Sequence changes in a nanobody against a MIP18 family-like domain-containing protein

The target is a MIP18 family-like domain-containing protein from Pseudomonadota, and the binder is a nanobody, a single-domain antibody. All structures and binding outcomes described here are computed, not measured in an experiment.

Target sequence: MIRAEAMSEPENATVCDSIRDALRMIIDPELGRNIVDLGLIYDVSVEDGGIAHVTMTTTTKGCPASEYLKEAVRNCVWYVPGVEYAEVRLTYEPAWTPDMMAG

Starting nanobody: QVQLQESGGGLVQAGGSLRLSCAVSGSSFIFLLVDWYRQAPGKQRELVASLKIVGGADYADSVKGRFTITRDNAKNTVYLQMNSLKPEDTAVYYCHAVALLAGSYGKPYDYWGQGTQVTVSS

Backbone model:
Amino acid sequence: MIRAEAMSEPENATVCDSIRDALRMIIDPELGRNIVDLGLIYDVSVEDGGIAHVTMTTTTKGCPASEYLKEAVRNCVWYVPGVEYAEVRLTYEPAWTPDMMAG
Amino acid sequence: QVQLQESGGGLVQAGGSLRLSCAVSGSSFIFLLVDWYRQAPGKQRELVASLKIVGGADYADSVKGRFTITRDNAKNTVYLQMNSLKPEDTAVYYCHAVALLAGSYGKPYDYWGQGTQVTVSS
């Protein structure tokens, strides 16, 4: 395996891709599609030390499923290789719209 | 109350193959981590294969290159393909998973199957 020592691909970007892949396993109970394709994941970042930050929303503010989805995201991200700790923030700014769905 | 159900064990000649299945009924399972363990008579239970939610699989040295763990999330089923079986592979094989289910507020639970016997004769 050949590595460019000064030009290594950032491991955090690779972990972010893995997080999005894992989150595709979580299905929104209202719409029946995965939360990444629905556009419910607004941002994913990873700090040095494997601290993952996920900003997410739900299709309906204040519904009982929002706590389930937030906790499912946290636990799902925590099991991704390269993640040592997961912080999940639920926001409705901006409010989700159907235009946020991936094609 | 929900348990994993193993199947596919049995008696096989050395050099043969078996595919174990581990299934759960229900529609809202996310497997965060899936393992196969085995326990031979008089021995401690040992990890055989482990599959992460994303990324690769890990195997015990004794089975590398012969066993393959996979999963089918649509069927809530995990498989262990066992090729080139040897008498020392004789054991009860247990499926273990850490998983999320609907209604658990997103909290993971550990699930174990009851085991399936694999016997490899010389």
């Amino acid at each position: 395996m050949i590595r460019a020592e000064a030009m290594s691909e950032p491991e955090n970007a690779t972990v972010c891709d893995s997080i999005r892949d894992a989150l595709r396993m979580i299905i929104d109970p209202e719409l029946g599609r995965n939360i990444v394709d629905l556009g419910l994941i607004y941002d994913v970042s990873v700090e040095d030390g494997g601290i993952a930050h996920v900003t997410m929303t739900t299709t309906t503010k204040g519904c009982p499923a929002s706590e389930y989805l937030k906790e499912a995201v946290r636990n799902c991200v925590w099991y991704v290789p390269g993640v040592e700790y997961a912080e999940v923030r639920l926001t409705y700014e901006p409010a989700w719209t159907p235009d946020m769905m991936a094609g | 109350q929900v348990q994993l159900q193993e199947s596919g064990g049995g008696l096989v000649q050395a050099g043969g193959s078996l595919r174990l299945s581990c299934a759960v009924s229900g529609s809202s399972f996310i497997f965060l981590l899936v393992d196969w363990y085995r326990q031979a008579p008089g021995k401690q239970r040992e990890l055989v294969a482990s599959l992460k939610i994303v990324g690769g699989a890990d195997y015990a040295d004794s089975v590398k290159g012969r066993f393959t763990i996979t999963r089918d999330n649509a069927k809530n089923t995990v498989y262990l393909q066992m090729n080139s079986l040897k008498p020392e592979d004789t054991a009860v094989y247990y499926c273990h998973a850490v998983a999320l289910l609907a209604g658990s507020y997103g909290k993971p639970y550990d699930y174990w199957g009851q085991g399936t016997q694999v016997t490899v004769s010389s």

Residues are numbered sequentially along each chain as shown, not by an antibody numbering scheme. The starting nanobody is modelled against a mostly helical face of the target, using all three of its variable loops (CDRs). In CDR1, I30 contacts target M25 and I26, L32 sits against N75, C76 and Y79, and L33 also meets Y79. In CDR2, K52 lies on P81, I53 reaches A22, M25, Y79 and V80, and V54 covers D21, A22 and V80. In CDR3, V98 touches Y79, L100 touches A72 and P108 touches N75, while the backbone of G106 hydrogen-bonds to N75. The site is therefore largely nonpolar, with polar and acidic residues among the greasy ones. This design is the first reference; each mutant below is compared with the reference current at that point.

It is predicted binding to the target that is assessed for the L32→G, K107→Q mutant; the mutant is computed to bind far less strongly than the reference. In the reference, L32 fills a patch formed by target N75, C76 and Y79, while K107 only grazes N75. The model finds no dependable placement for either new residue. Glycine has no side chain with which to replace leucine's nonpolar contact, a likely contributor, but the pair does not separate the two changes. The reference stays as it was.

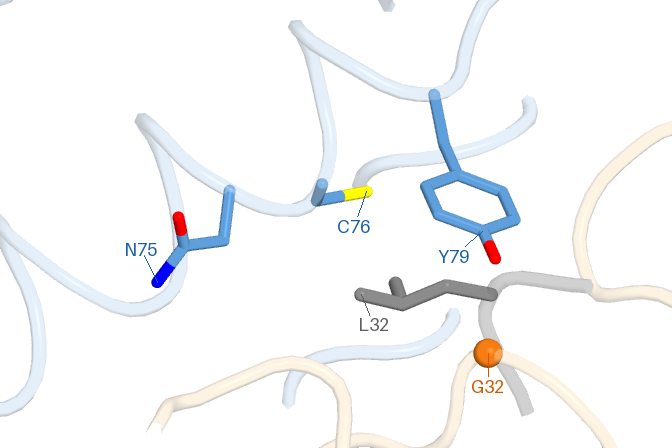
L32→G in CDR1, with the old side chain in gray, the new residue in orange and target residues N75, C76 and Y79 in blue. In every panel, a dashed line is a polar contact in that particular model; only those that persist from model to model count as bonds in the text.

Carrying K107→L, the binder is predicted to bind worse than the reference. K107 is in CDR3 and makes only a loose contact with target N75; the leucine has no reliably modelled position. The change removes a positive charge and puts a nonpolar side chain beside a polar residue, which may be unfavorable, although so slight an original contact explains little. The lysine is retained.

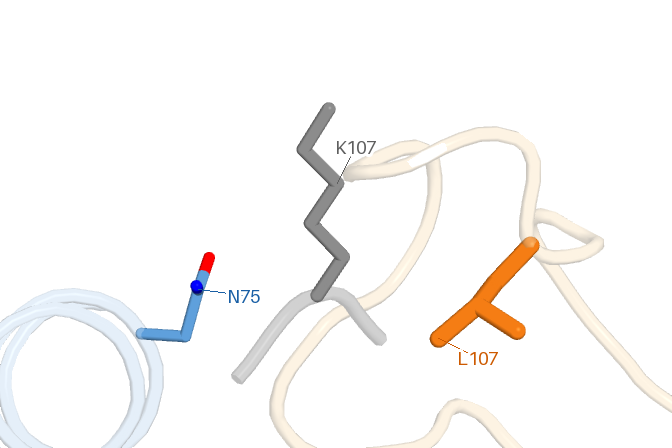
K107→L near target N75, with the variant laid onto the earlier design's pose.

Should L32→V be made, recognition of the target is expected to deteriorate greatly. The leucine again starts against target N75, C76 and Y79, and the valine mutant cannot be placed with any certainty. Valine is also nonpolar but shorter, so the likely problem is lost reach into the patch. Because this is a single change, the large predicted loss belongs to position 32 itself. L32 remains in the reference.

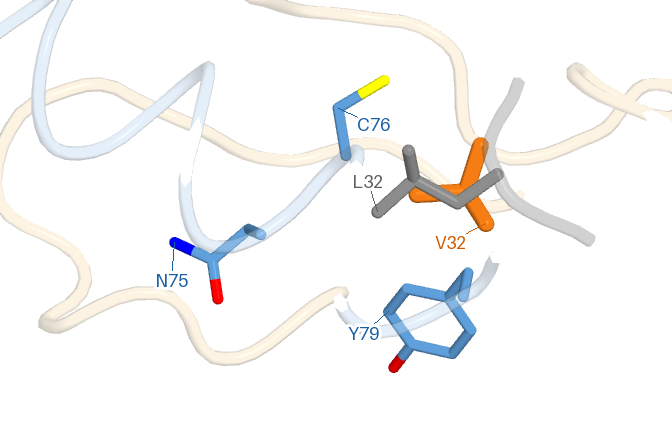
L32→V beside target residues N75, C76 and Y79.

The G106→N mutant shows essentially unchanged predicted binding. In CDR3, the backbone of G106 hydrogen-bonds to target N75, and the backbone of N106 keeps that bond. The new side chain also meets Y68, while nearby L100 exchanges its contact with A72 for one with N75. The extra contact and the rearrangement may offset each other, leaving no clear net benefit. The change is not carried forward.

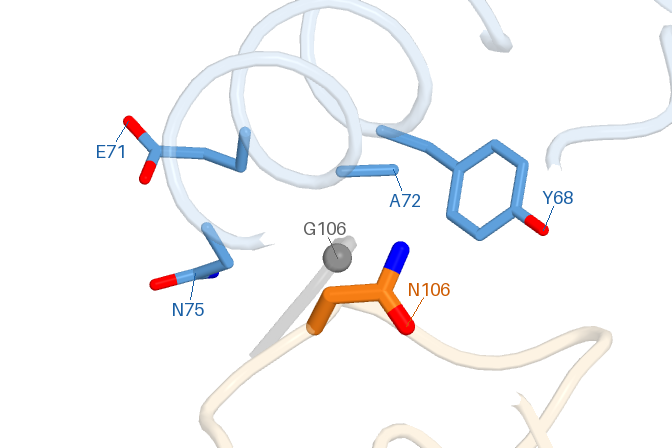
G106→N with target residues Y68, E71, A72 and N75.

For the L100→I mutant, predicted affinity for the target relative to the reference rises. Both the old leucine and the new isoleucine, in CDR3, rest on target A72, and I30 in CDR1 additionally gains contact with C76. The two side chains are equally large and nonpolar but differently branched, so a better fit of shape is a reasonable inference. The contact list shows only a small difference. The reference now carries I100.

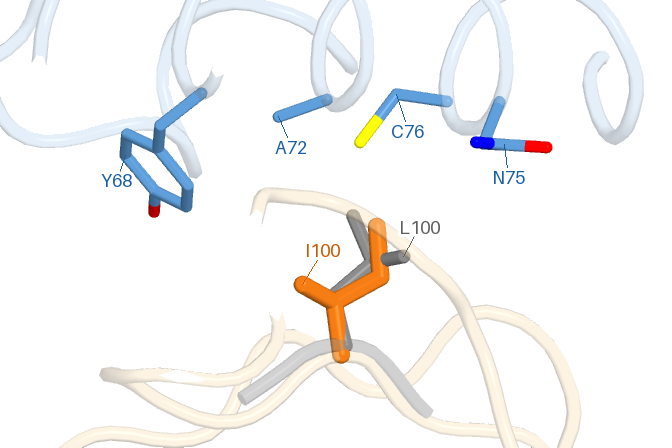
L100→I with target residues Y68, A72, N75 and C76.

Introduced into the reference, L32→I together with G106→M is predicted to produce a large loss in binding to the target. Before the changes, L32 contacts target C76 and Y79, and the backbone of G106 hydrogen-bonds to N75. Neither replacement has a trustworthy modelled position. Isoleucine matches leucine in size but not in shape, and methionine adds a long nonpolar side chain where glycine had none; either could disturb the fit, and the pair cannot say which does. Both original residues are kept.

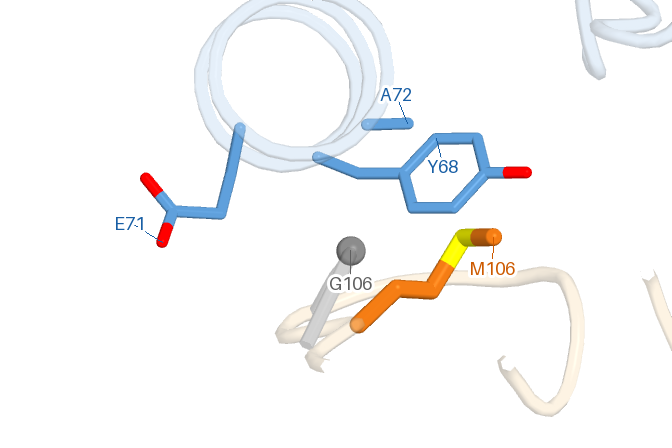
G106→M near target residues Y68, E71 and A72, with the variant laid onto the earlier design's pose.

It is again predicted binding that is assessed, now for the G106→L, K107→D mutant; the mutant is computed to bind far less strongly than the reference. The backbone of G106 bonds to target N75, and K107 makes light contact with E71 and N75. Both interactions lose their dependable modelled geometry. Aspartate reverses the charge at 107 and would tend to repel the acidic E71, though leucine at 106 may share the blame. The reference keeps G106 and K107.

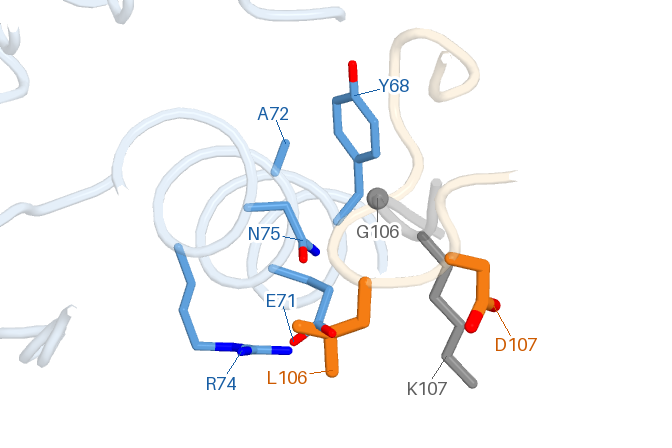
G106→L and K107→D with target residues Y68, E71, A72, R74 and N75.

Carrying L32→K and I53→V, the binder is predicted to bind much worse than the reference. L32 contacts target C76 and Y79, while I53, in CDR2, spans A22, M25, C76 and Y79. The model offers no secure position for either substitute. Lysine brings a charge to a nonpolar contact, and valine is shorter than isoleucine, so both changes plausibly weaken the greasy core of the interface. Their shares remain unknown, and neither is adopted.

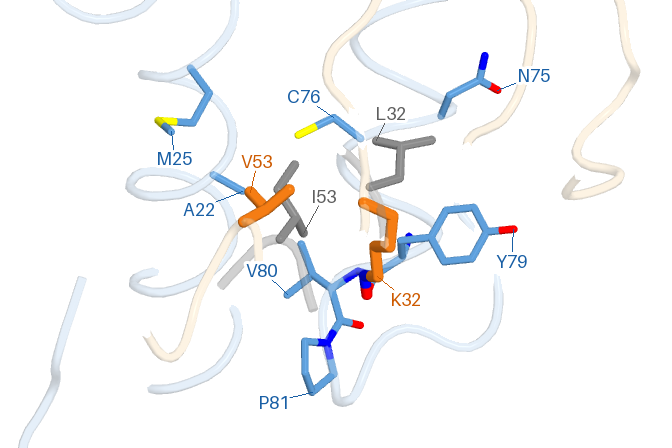
L32→K and I53→V with target residues A22, M25, N75, C76, Y79, V80 and P81.

Should L32→K and V54→R be made, recognition of the target is expected to deteriorate severely. L32 holds its place on target C76 and Y79, and V54, in CDR2, lies against S18, D21, A22 and V80. With both replaced, neither contact is modelled reliably. Two charged side chains take the place of two nonpolar ones, a likely cost at contacts that include A22 and V80, even with the acidic D21 close by. The effect of V54→R alone is not isolated. The reference is unchanged.

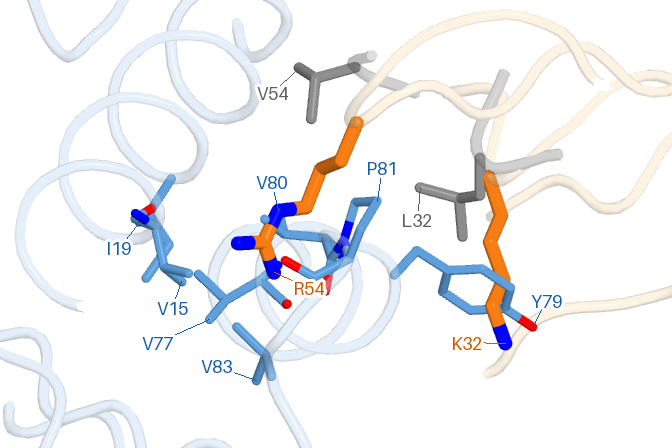
L32→K and V54→R with nearby target residues including V77, Y79, V80 and P81, the variant laid onto the earlier design's pose.

The F31→I mutant shows about the same predicted binding. Neither the phenylalanine nor the isoleucine at this CDR1 position has a lasting contact with the target. Neighboring I30 and I53 each lose a contact with target C76, yet the outcome barely moves, so those two touches may matter little on their own. The reference keeps F31.

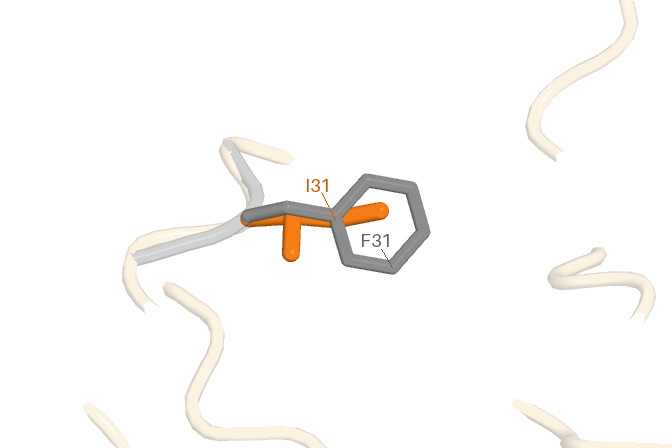
F31→I in CDR1, where no target residue is close enough to be drawn.

For the I100→F mutant, predicted affinity for the target relative to the reference falls sharply. I100 rests on target A72, whereas F100 has no well-defined modelled placement. Phenylalanine is nonpolar too, but it is larger and carries a flat aromatic ring, so crowding at this spot is the likely difficulty. I100 stays.

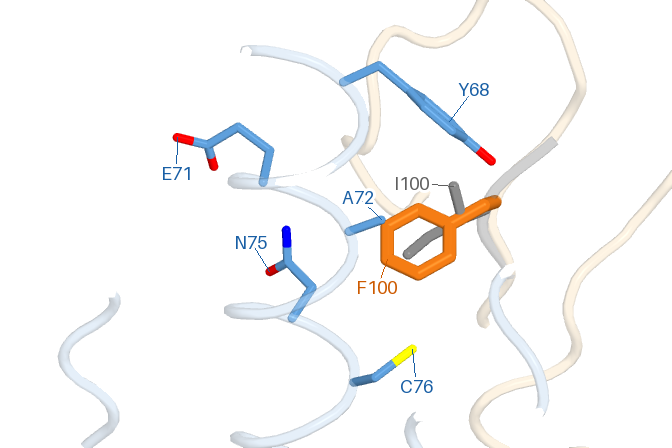
I100→F with target residues Y68, E71, A72, N75 and C76.

Introduced into the reference, P108→G is predicted to produce a large loss in binding to the target. P108, near the end of CDR3, sits against target N75; the glycine leaves no contact that the model can place securely. Glycine lacks proline's side chain and is more flexible, so both the lost surface and a looser loop could contribute. The proline is kept.

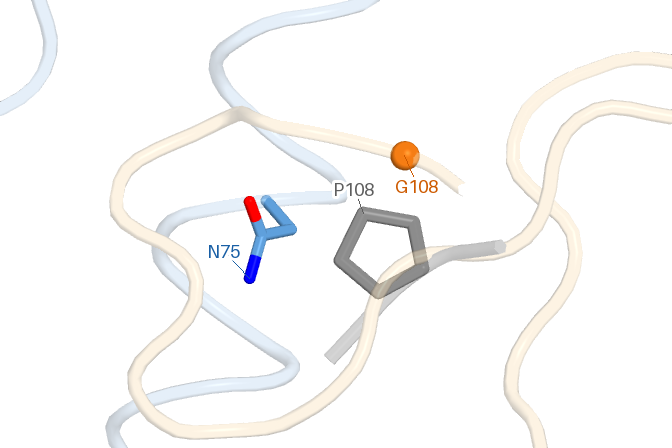
P108→G near target N75, with the variant laid onto the earlier design's pose.

It is binding to the target, as predicted, that is assessed for the K52→R, G56→S mutant; the mutant is computed to bind more strongly than the reference. Both changes are in CDR2. K52 and R52 alike contact target P81, and position 56 has no stable target contact before or after. Arginine preserves the positive charge, but the contacts do not explain the gain, nor can it be assigned to one change. Both R52 and S56 enter the reference.

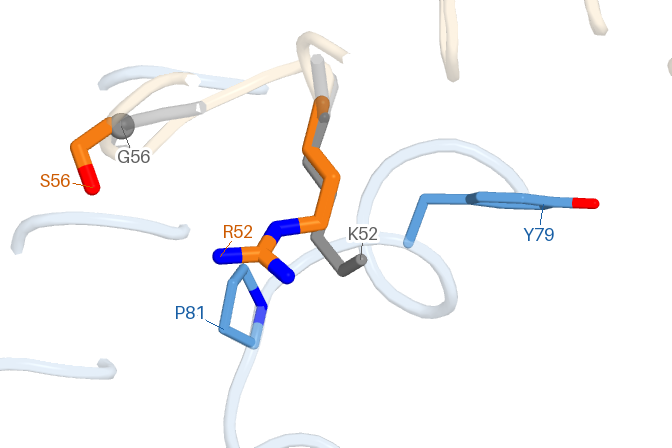
K52→R and G56→S with target residues Y79 and P81.

Carrying I53→V and G106→I, the binder is predicted to bind much worse than the reference. I53 spans target A22, M25, C76 and Y79, and the backbone of G106 hydrogen-bonds to N75. Confidence in both contacts is lost. Valine's shorter side chain may cover less of the nonpolar surface, while isoleucine adds bulk at 106; the result does not divide the loss between them. I53 and G106 remain.

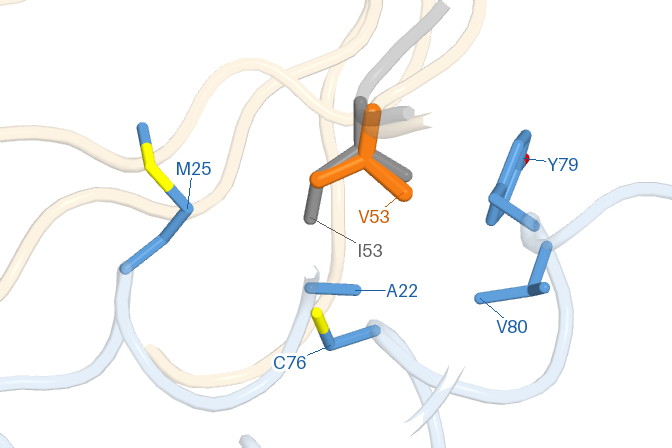
I53→V with target residues A22, M25, C76, Y79 and V80.

Should L33→K and A99→I be made, recognition of the target is expected to improve. In the current reference, L33 has no sustained target contact, although it did in the starting design; K33 now meets target Y79. Position 99, in CDR3, lacks a stable target contact with either residue, and N73, outside the CDRs, loses its contact with M25. Lysine's long chain and positive charge can both suit an aromatic ring, a possible source of the gain, but A99→I may also contribute. The reference takes up both changes.

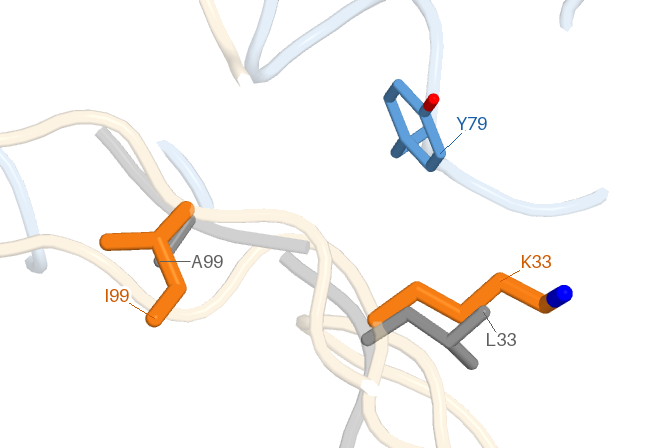
L33→K and A99→I with target residue Y79.

The A57→P, L101→P mutant shows virtually unchanged predicted binding. A57 is in CDR2 and L101 in CDR3, and neither the original residues nor the prolines make a steady contact with the target. That absence is consistent with the flat outcome. Neither proline is carried forward.

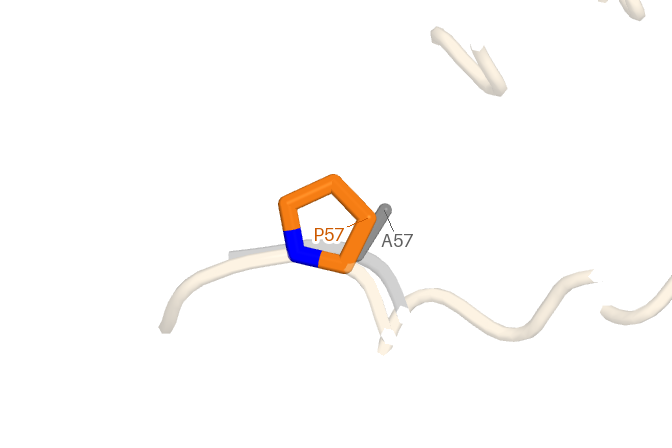
A57→P in CDR2, where no target residue is close enough to be drawn.

For the L32→Y, R52→Q mutant, predicted affinity for the target relative to the reference falls steeply. L32 contacts target N75, C76 and Y79, and R52 contacts P81; the model cannot settle either replacement. Tyrosine is bulkier than leucine and has a polar hydroxyl group, while glutamine gives up arginine's positive charge. Either could hurt, and the pair leaves their shares open. L32 and R52 are retained.

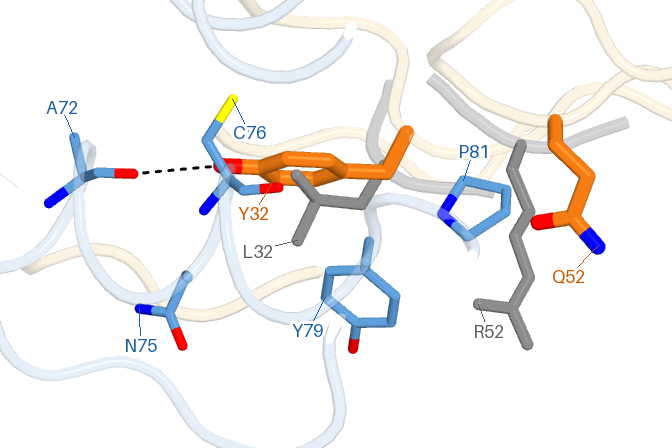
L32→Y and R52→Q with target residues A72, N75, C76, Y79 and P81.

The best design overall is therefore the reference carrying L100→I, K52→R, G56→S, L33→K and A99→I. It is predicted to bind far better than the starting nanobody, and its interface is modelled with confidence.

Final nanobody: QVQLQESGGGLVQAGGSLRLSCAVSGSSFIFLKVDWYRQAPGKQRELVASLRIVGSADYADSVKGRFTITRDNAKNTVYLQMNSLKPEDTAVYYCHAVIILAGSYGKPYDYWGQGTQVTVSS

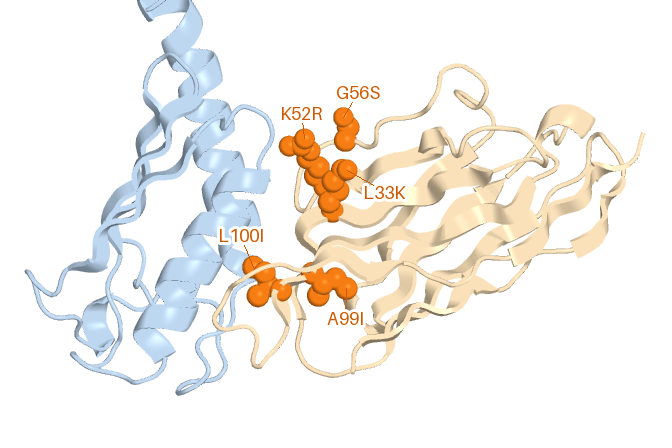
The whole final complex, with the target in pale blue, the binder in pale orange and the side chains that differ from the start as orange spheres.

What the predictions favor for this target is a nonpolar center with selected positive charges around it. Binder L32 is the clearest requirement: it sits against target N75, C76 and Y79, and valine alone is predicted to be very costly. Glycine, isoleucine, lysine and tyrosine also accompany large losses, though always beside a second change. Position 100, against A72, favors isoleucine over leucine and disfavors the larger phenylalanine. I53 and V54 supply further nonpolar contact around A22; I53→V and V54→R appear only in poor combinations, so keeping the originals is prudent rather than proven necessary.

At the CDR3 end, P108 is favored against N75. The backbone of G106 bonds to that same target residue; asparagine is tolerated there, whereas methionine, leucine and isoleucine occur only in paired mutants with large losses. K107 is best left as lysine, since leucine alone is predicted to hurt, and in the final model it contacts the acidic E71. Arginine at 52, on P81, and lysine at 33, on Y79, both belong to improved pairs, so their individual value is likely but unsettled. Positions 31, 57 and 101 lack steady target contacts, and the changes tried there bring no predicted gain. The main things to avoid are shortening or charging the nonpolar center, crowding A72, and removing the positive charge near E71.